Biochemist: The target is dinitrogenase from Arcobacter: MIAIPVKSEEENSNLLEEFGKAEYFALINNNKIEILKNEQKDTQEIANWLKDKNVNILISSALKENTFYTLKNNGIKVYCSQENKIKIDEILLKYADGELPILNKLSFLYQKV

The starting antibody Fv, with each chain numbered sequentially: VH: EVQLQQSGAELVKAGASVKLSCPASGLSYSLFVFHWVKQRPEQGLEWIGRILHLFNVTKFDPKFQGKATITADTSSNTAYLQLSSLTSEDTAVYYCARRDGEGQAYWGQGTTLTVSS VL: DIQMTQSSSSFSVSLGDRVTITCKATEDVGYNLAWYQQKPGSAPRLLISGFMVLQTGVPSRFSGSGSGKDYTLSITSLQTEDVATYYCQQGYGDSRTFGGGTKLEIK

Backbone model:
Amino acid sequence: MIAIPVKSEEENSNLLEEFGKAEYFALINNNKIEILKNEQKDTQEIANWLKDKNVNILISSALKENTFYTLKNNGIKVYCSQENKIKIDEILLKYADGELPILNKLSFLYQKV
Amino acid sequence: EVQLQQSGAELVKAGASVKLSCPASGLSYSLFVFHWVKQRPEQGLEWIGRILHLFNVTKFDPKFQGKATITADTSSNTAYLQLSSLTSEDTAVYYCARRDGEGQAYWGQGTTLTVSS
Amino acid sequence: DIQMTQSSSSFSVSLGDRVTITCKATEDVGYNLAWYQQKPGSAPRLLISGFMVLQTGVPSRFSGSGSGKDYTLSITSLQTEDVATYYCQQGYGDSRTFGGGTKLEIK
């Protein structure tokens, strides 16, 4: 199951949102999408919530290192969009095509500024 | 194991249309995304386009807009490529392909299309 | 439109050689660069994504690198099974443009 922090509750024409600011998450499984309201208070609660939803992949903008390790420790792989304000249909295409870098400790060395 | 079993060779007259199929098996995925690639005899690879079925989004190389249509049927796990107004320039091998977000790529065996005058 | 240029269409090589294949993009495509291998009569095989990430099952003698608009595929200690045509592909724009290909031939 894939999760994406999103700006709105709309299933179409939705945009990527910053992980820490996101009021909504898109959950994608079996070629279906569901938008859930984020009622969690902090990064650890979000990570636990996503794990309880059987999320194993997060697609996000750049993350702080501590946020990344919190997600990794909950078994969530993180793929990073290098584009801001990207539509979720475009970012899902990039993910599906292996065009999004997976975050790991080496990824902080290869990020473009 | 993912397999893309493309439809068999086609011999079609110029001016007609053809629809090529790419049934997929062994899929364990969250998204239905497929690409089509053309290779003329003794030529390089040309990307035609792709489909993201979840949002019914297709994208094409500008050279194939108006020539190619890409569709999918998730109930049969099949991607399709339709080519219209066929000419001798359309004689080629056509590949369907997909990648997963974890970096693997899966290619069909290719379908040979021959366009006769 | 992003164009991908492979300056050499073919190389004559010997077994055990280090071979370097180059690809130049008209724009910096960054992570969105892949390398494919194709043997006659077969579909292409993905070797490298993210300009440097080696795919599962690909021998460690293959490697990729890139800087700005210039990308390379390197093969150390060339083997007979490495005789093929190699294509770069960009995924940065809306198109997924391939380079023209570089064919390796054993002397």

Structural biologist: Every structure and binding effect here is predicted, and none is measured.

Biochemist: What does heavy Leu31Val/Leu52Ala/Phe55Tyr with light Asp94Glu do?

Structural biologist: It gives a large predicted loss. Heavy Leu31 in CDR-H1 lies against target Ile2, Ile28 and Leu92, while valine reaches only Ala96. In CDR-H2, Ala52 loses target Asp89, and Tyr55 loses Ile33 and Ile88. Light 94 makes no steady contact either way. Poorer hydrophobic coverage is a plausible cause.

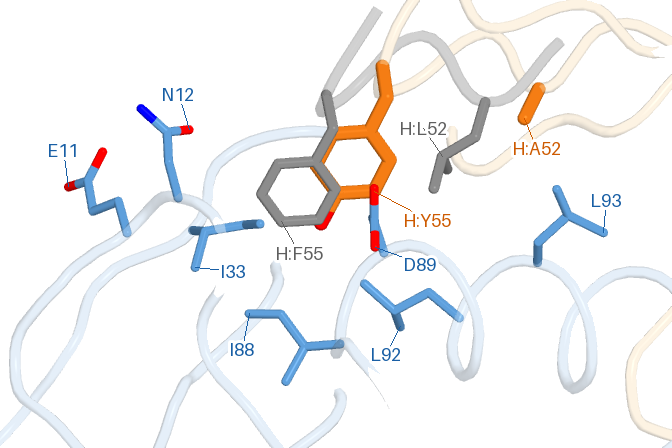
Heavy Phe55Tyr/Leu52Ala near target Ile33, Asp89 and Leu93, with old side chains gray, new ones orange and target residues blue. Only one of the repeated predictions is pictured each time, with dashes for its possible hydrogen bonds; the description keeps to bonds found in a majority of the models.

Biochemist: And heavy Glu102His, in CDR-H3?

Structural biologist: This mutant outperforms the start in silico and becomes the reference. Glutamate forms a salt bridge with target Lys77. Histidine instead nestles against target Tyr79, Tyr95, Gly98 and Leu100 and hydrogen-bonds to the Leu100 backbone, apparently a better bargain.

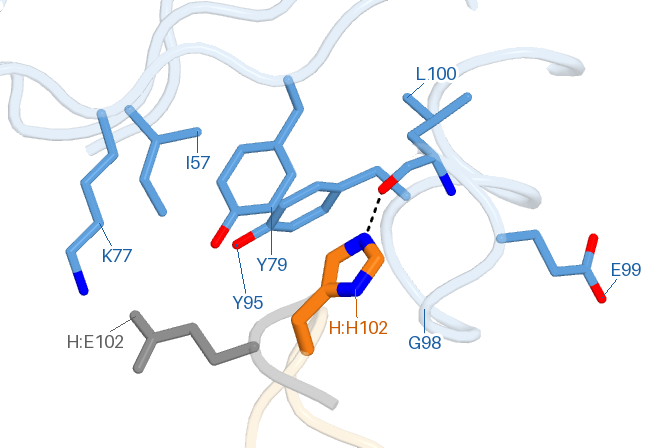
Heavy Glu102His with target Lys77, Tyr79, Tyr95 and Leu100.

Biochemist: What about heavy Arg99Lys, in the same loop?

Structural biologist: It is predicted to bind more weakly, so arginine stays. Both residues touch target Asp97 and hydrogen-bond to its backbone, leaving the difference unexplained by contacts.

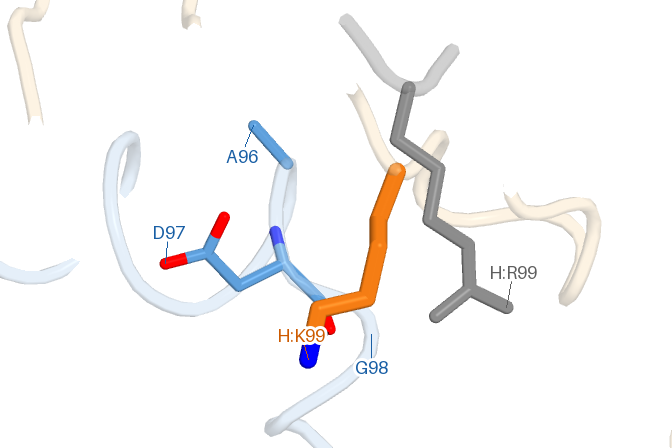
Heavy Arg99Lys beside target Asp97.

Biochemist: How does heavy Tyr29Lys fare?

Structural biologist: The score is about level, and the reference stands. The backbone hydrogen bond from this position to target Asn30 goes, as do those from heavy Ser30 and Phe32 to target Asn31. These CDR-H1 bonds seem dispensable.

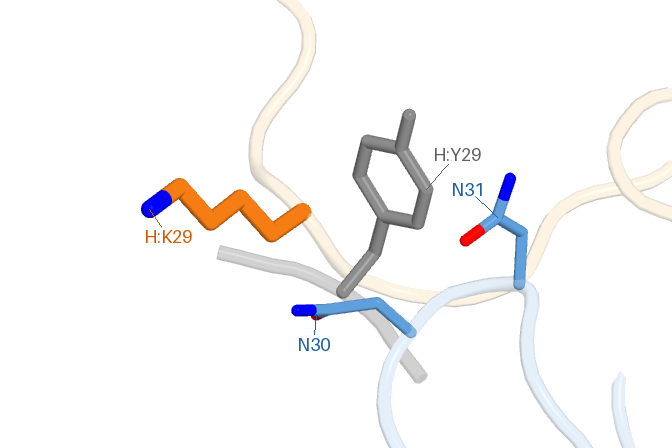
Heavy Tyr29Lys near target Asn30 and Asn31.

Biochemist: Next is heavy Ser30Thr/His102Leu with light Gly91Met/Arg96Lys.

Structural biologist: That is inferior by the score. Heavy Thr30 adds contact with target Ile28 and Asn29, and light Met91 with Asp97 and Glu99. However, heavy Leu102 cannot make histidine's side-chain hydrogen bond, and light Lys96 in CDR-L3 drops arginine's salt bridge to target Glu99. Either loss could outweigh the additions.

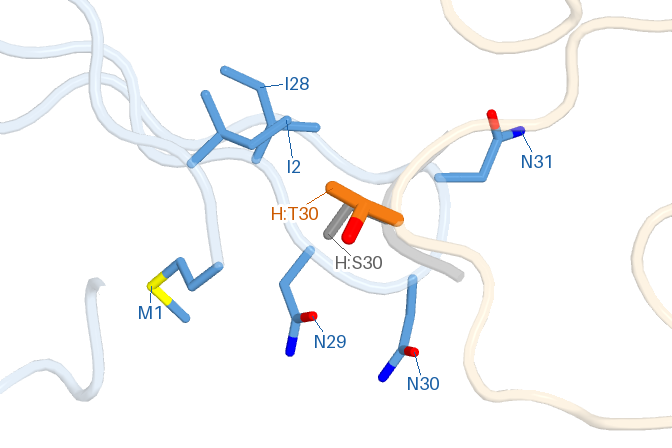
Heavy Ser30Thr with target Ile2, Ile28 and Asn29.

Biochemist: What happens with heavy Tyr29Gly/Ser30Gly/Leu54Val/Phe55Ser?

Structural biologist: It underperforms by a wide margin in silico. The glycines only graze target Asn30, and heavy Val54 loses target Ile28 and Lys32. Heavy Ser55 hydrogen-bonds to target Asp89 but abandons the ring's contacts with Ile33, Ile88 and Leu92. Smaller side chains probably leave this greasy patch poorly covered.

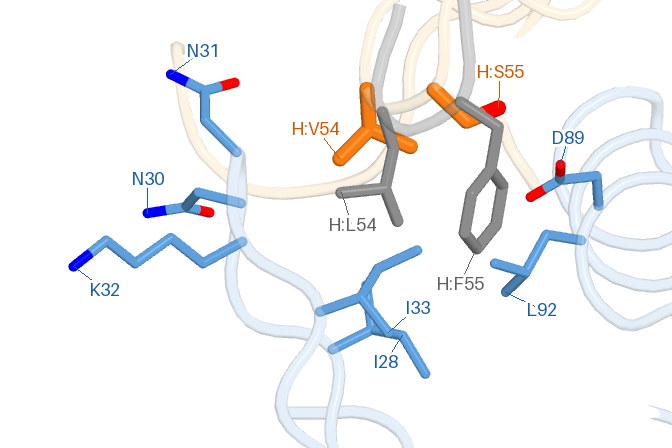
Heavy Leu54Val/Phe55Ser with target Ile28, Ile33, Asp89 and Leu92.

Biochemist: And heavy Leu52His/Phe55Gln/Arg99Val with light Tyr31Gly?

Structural biologist: The predicted loss is large, and the complex cannot be modelled reliably, so the new contacts are unknown. In the reference, heavy Leu52 and Phe55 cover the target helix around Leu92 and Leu93, heavy Arg99 holds Asp97, and light Tyr31 meets the Glu99 to Pro101 loop. No single mutation can be blamed.

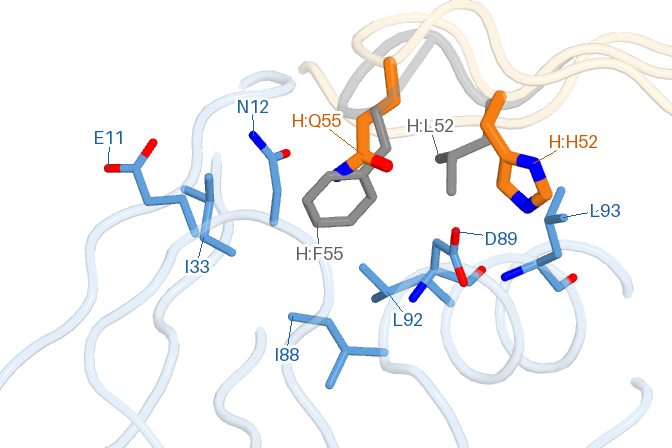
Heavy Phe55Gln/Leu52His laid onto the reference pose, near target Ile33, Leu92 and Leu93.

Biochemist: What of heavy Leu31Arg/Leu54Ile with light Tyr31Ile/Arg96His?

Structural biologist: It is far inferior by the score, again without a trustworthy pose. Arginine puts a charge where heavy Leu31 meets target Ile28 and Leu92, and a mostly neutral histidine replaces light Arg96, the partner of target Glu99. Both could be costly, though that is conjecture.

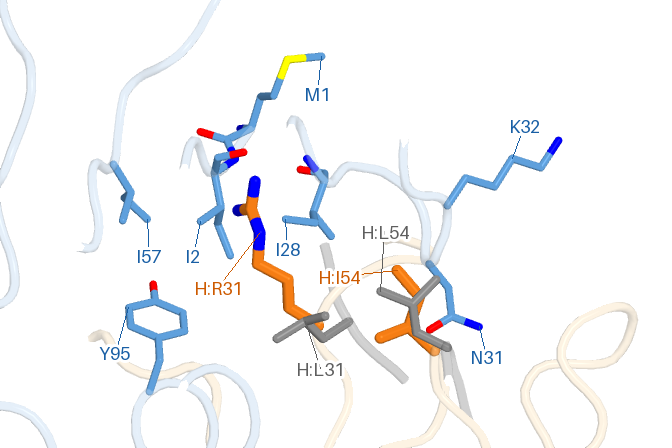
Heavy Leu31Arg/Leu54Ile laid onto the reference pose, near target Ile2, Ile28 and Asn31.

Biochemist: Now heavy His102Glu with light Gly30Ser/Met52Leu/Gly91Leu?

Structural biologist: Weaker binding is predicted. Heavy Glu102 regains target Lys77 but gives up histidine's site by Tyr79 and Leu100. Light Leu91 reaches target Glu99, while light Tyr31 loses Glu99 and Pro101; light 30 and 52 make no steady contact. The reversal at heavy 102 is the likely cause, given its earlier effect alone.

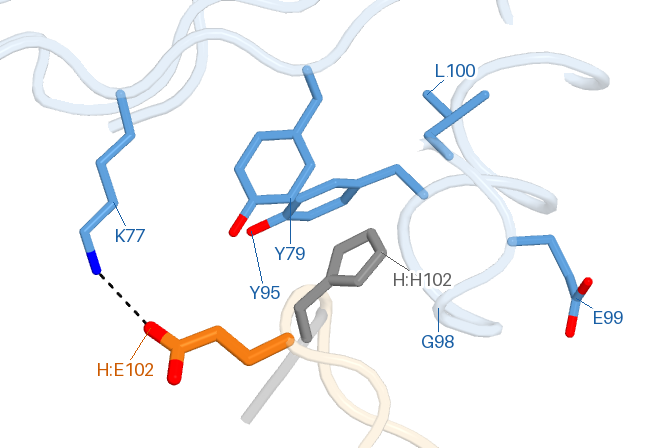
Heavy His102Glu with target Lys77, Tyr79 and Leu100.

Biochemist: What does heavy Leu54Asn do by itself?

Structural biologist: It underperforms the reference in silico. Leucine lies along target Ile28 and Asn31 to Ile33, whereas the polar asparagine just brushes Asn30 and Asn31. Hydrogen bonds from heavy Ser30, Phe32 and His53 to target Asn31 also vanish. This edge seems to loosen with little in return.

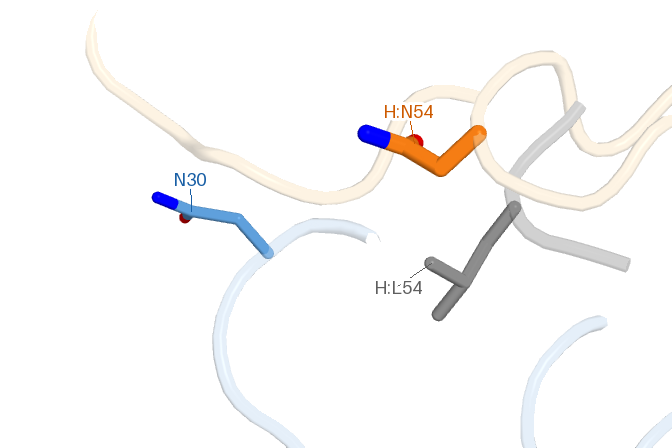
Heavy Leu54Asn near target Asn30, with the reference laid onto the new pose.

Biochemist: And heavy Tyr29Asp/Leu54Gln/Gly103Glu with light Asn32Leu?

Structural biologist: A predicted gain makes this the reference. Light Leu32 in CDR-L1 rests against target Glu99, which asparagine only skimmed. Heavy Gln54 keeps just target Asn31, heavy Asp29 and Glu103 make no steady contact, and CDR-H1 loses backbone hydrogen bonds. Meanwhile heavy Val33 gains target Asp97, heavy Phe55 gains Ile28, and heavy Leu52 trades Asp89 for Leu92. That repacking may compensate, but no mutation can be singled out.

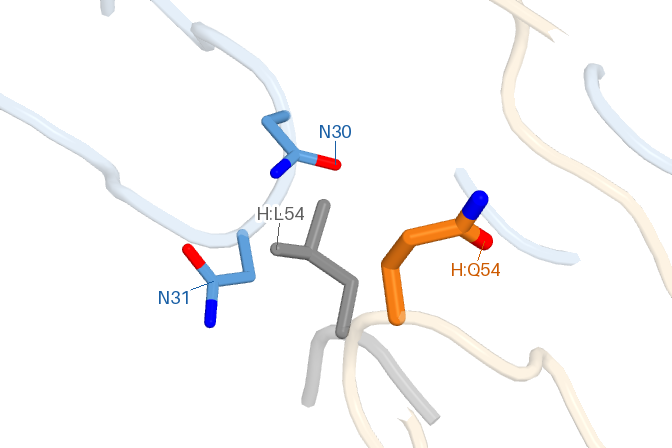
Heavy Leu54Gln near target Asn30 and Asn31, with the previous reference laid onto the new pose.

Biochemist: How about heavy Arg50Leu/Leu52Tyr/Gly101Ile with light Gly91Arg?

Structural biologist: Binding is predicted to be much weaker. Heavy Leu50 in CDR-H2 keeps target Leu93 but forfeits the salt bridges to Asp97 and Glu99. Heavy Ile101 touches target Tyr95 and Ala96 but loses glycine's backbone hydrogen bonds to Ala96 and Gly98. Heavy Tyr52 adds target Ala96, and light Arg91 takes over the salt bridges, yet this does not rescue the mutant. Where the charge comes from may matter, or the added bulk may fit poorly.

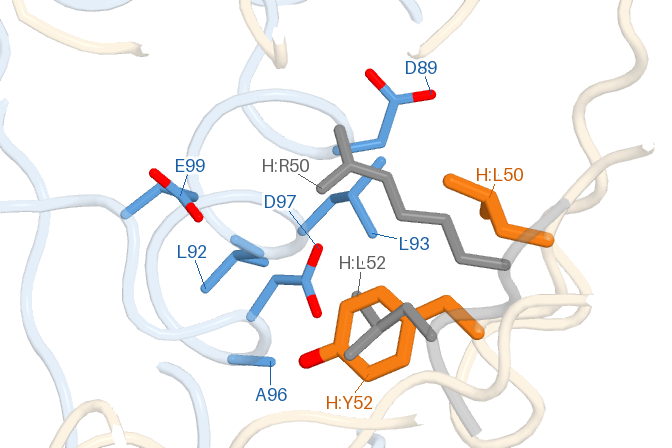
Heavy Leu52Tyr/Arg50Leu with target Leu93, Ala96, Asp97 and Glu99.

Biochemist: What comes of heavy His53Pro/Asp100Glu with light Leu33Val/Met52Phe?

Structural biologist: It is superior by the score and is carried forward as the reference. Heavy 53 and light 33 have no steady contact before or after, heavy 100 still grazes target Ala96, and light Phe52 in CDR-L2 only brushes Tyr110. Nearby, light Phe51 gains target Pro101, and light Tyr31 moves from Glu99 and Pro101 to Tyr110. The benefit may be indirect, through loop shape.

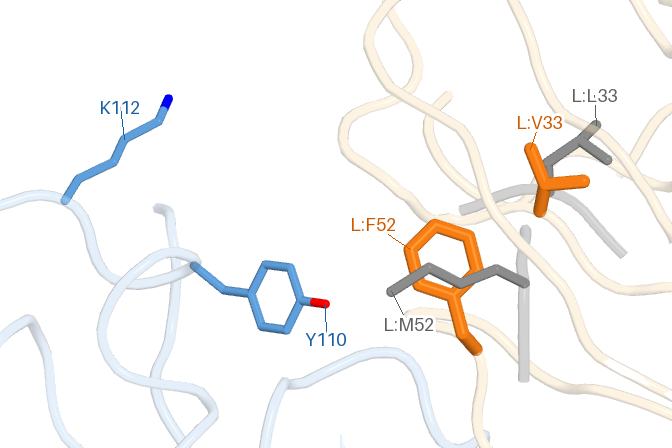
Light Met52Phe/Leu33Val near target Tyr110 and Lys112.

Biochemist: Then what about light Tyr31Asp?

Structural biologist: Predicted binding is essentially unchanged, so tyrosine stays. Aspartate loses target Tyr110, while light Phe51 picks up Glu99. The ring appears unnecessary in this background.

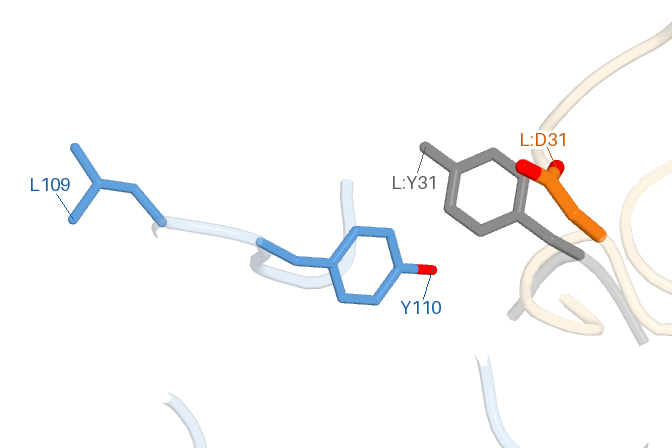
Light Tyr31Asp near target Leu109 and Tyr110.

Biochemist: And light Gly91Met alone?

Structural biologist: It ties in silico and is not kept. Glycine skims target Glu99, and methionine extends this to Asp97 and Gly98 without settling against them. A new hydrogen bond from heavy Gln54 to target Asn30 brings no evident benefit.

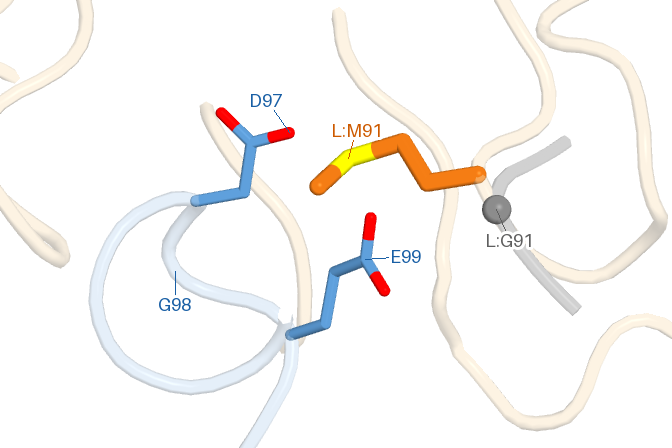
Light Gly91Met beside target Asp97, Gly98 and Glu99.

Biochemist: What does heavy His102Lys do?

Structural biologist: The score hardly moves, and histidine remains. Lysine loses contact with target Tyr79 and Gly98 but preserves the hydrogen bond to the Leu100 backbone. Since glutamate and leucine lack that bond, a donor may matter more here than a ring.

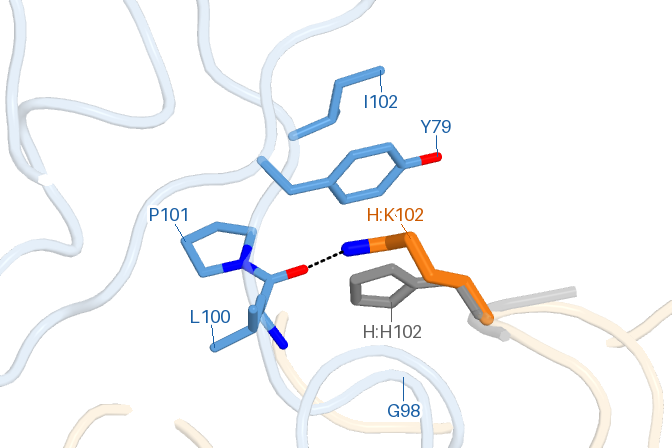
Heavy His102Lys with target Tyr79, Gly98 and Leu100.

Biochemist: And heavy Phe34Met, in CDR-H1?

Structural biologist: There is no clear predicted change, so the reference holds. Neither side chain steadily touches the target. Heavy Lys59 loses its salt bridge to target Glu90, while heavy Leu31 gains Ile2 and heavy Gln54 bonds to Asn30, shifts that may cancel.

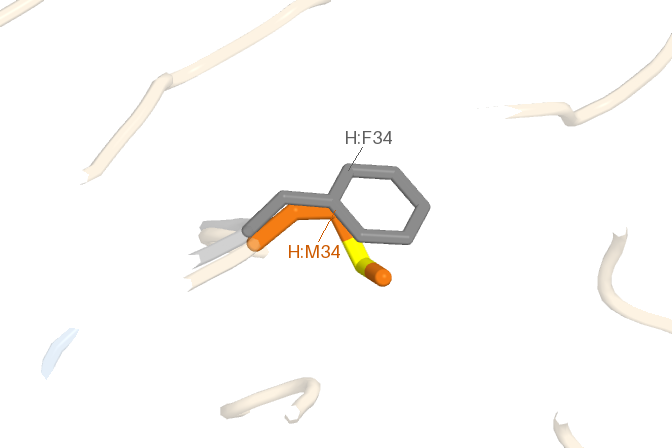
Heavy Phe34Met, with no target residue close enough to draw.

Biochemist: Which design is best overall?

Structural biologist: The one carrying heavy Tyr29Asp/His53Pro/Leu54Gln/Asp100Glu/Glu102His/Gly103Glu and light Asn32Leu/Leu33Val/Met52Phe. It is predicted to bind far more tightly than the start, with a confidently modelled interface.

Its sequence is: VH: EVQLQQSGAELVKAGASVKLSCPASGLSDSLFVFHWVKQRPEQGLEWIGRILPQFNVTKFDPKFQGKATITADTSSNTAYLQLSSLTSEDTAVYYCARREGHEQAYWGQGTTLTVSS VL: DIQMTQSSSSFSVSLGDRVTITCKATEDVGYLVAWYQQKPGSAPRLLISGFFVLQTGVPSRFSGSGSGKDYTLSITSLQTEDVATYYCQQGYGDSRTFGGGTKLEIK

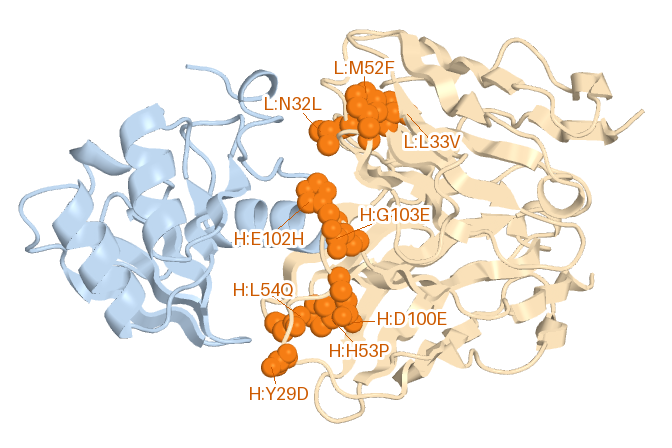
The final complex, target pale blue and binder pale orange, with side chains that differ from the start as orange spheres.

Biochemist: So what does this target want from a binder?

Structural biologist: The predictions favor hydrophobic coverage next to well-placed positive charge. Heavy Leu31, Val33, Leu52 and Phe55 cover target Leu92, Leu93 and Ala96, with the phenylalanine also reaching Ile28 and Ile33. Heavy Arg50 and light Arg96 pair with the acidic patch at target Asp97 and Glu99, and heavy His35 and Arg99 add hydrogen bonds to Asp97. Heavy Gly101 bonds to the target Ala96 backbone, and heavy 102 does best with a donor, histidine or lysine, for the Leu100 backbone. Heavy 29 and 34 and light 31 tolerate the single mutations tried.

The predictions disfavor lysine at heavy 99, glutamate at heavy 102 and asparagine at heavy 54, although glutamine at 54 is part of the best design. The evidence elsewhere comes from combined mutations, but it argues against shrinking heavy Leu31, Leu52 and Phe55, making them polar, or replacing heavy Arg50 and light Arg96.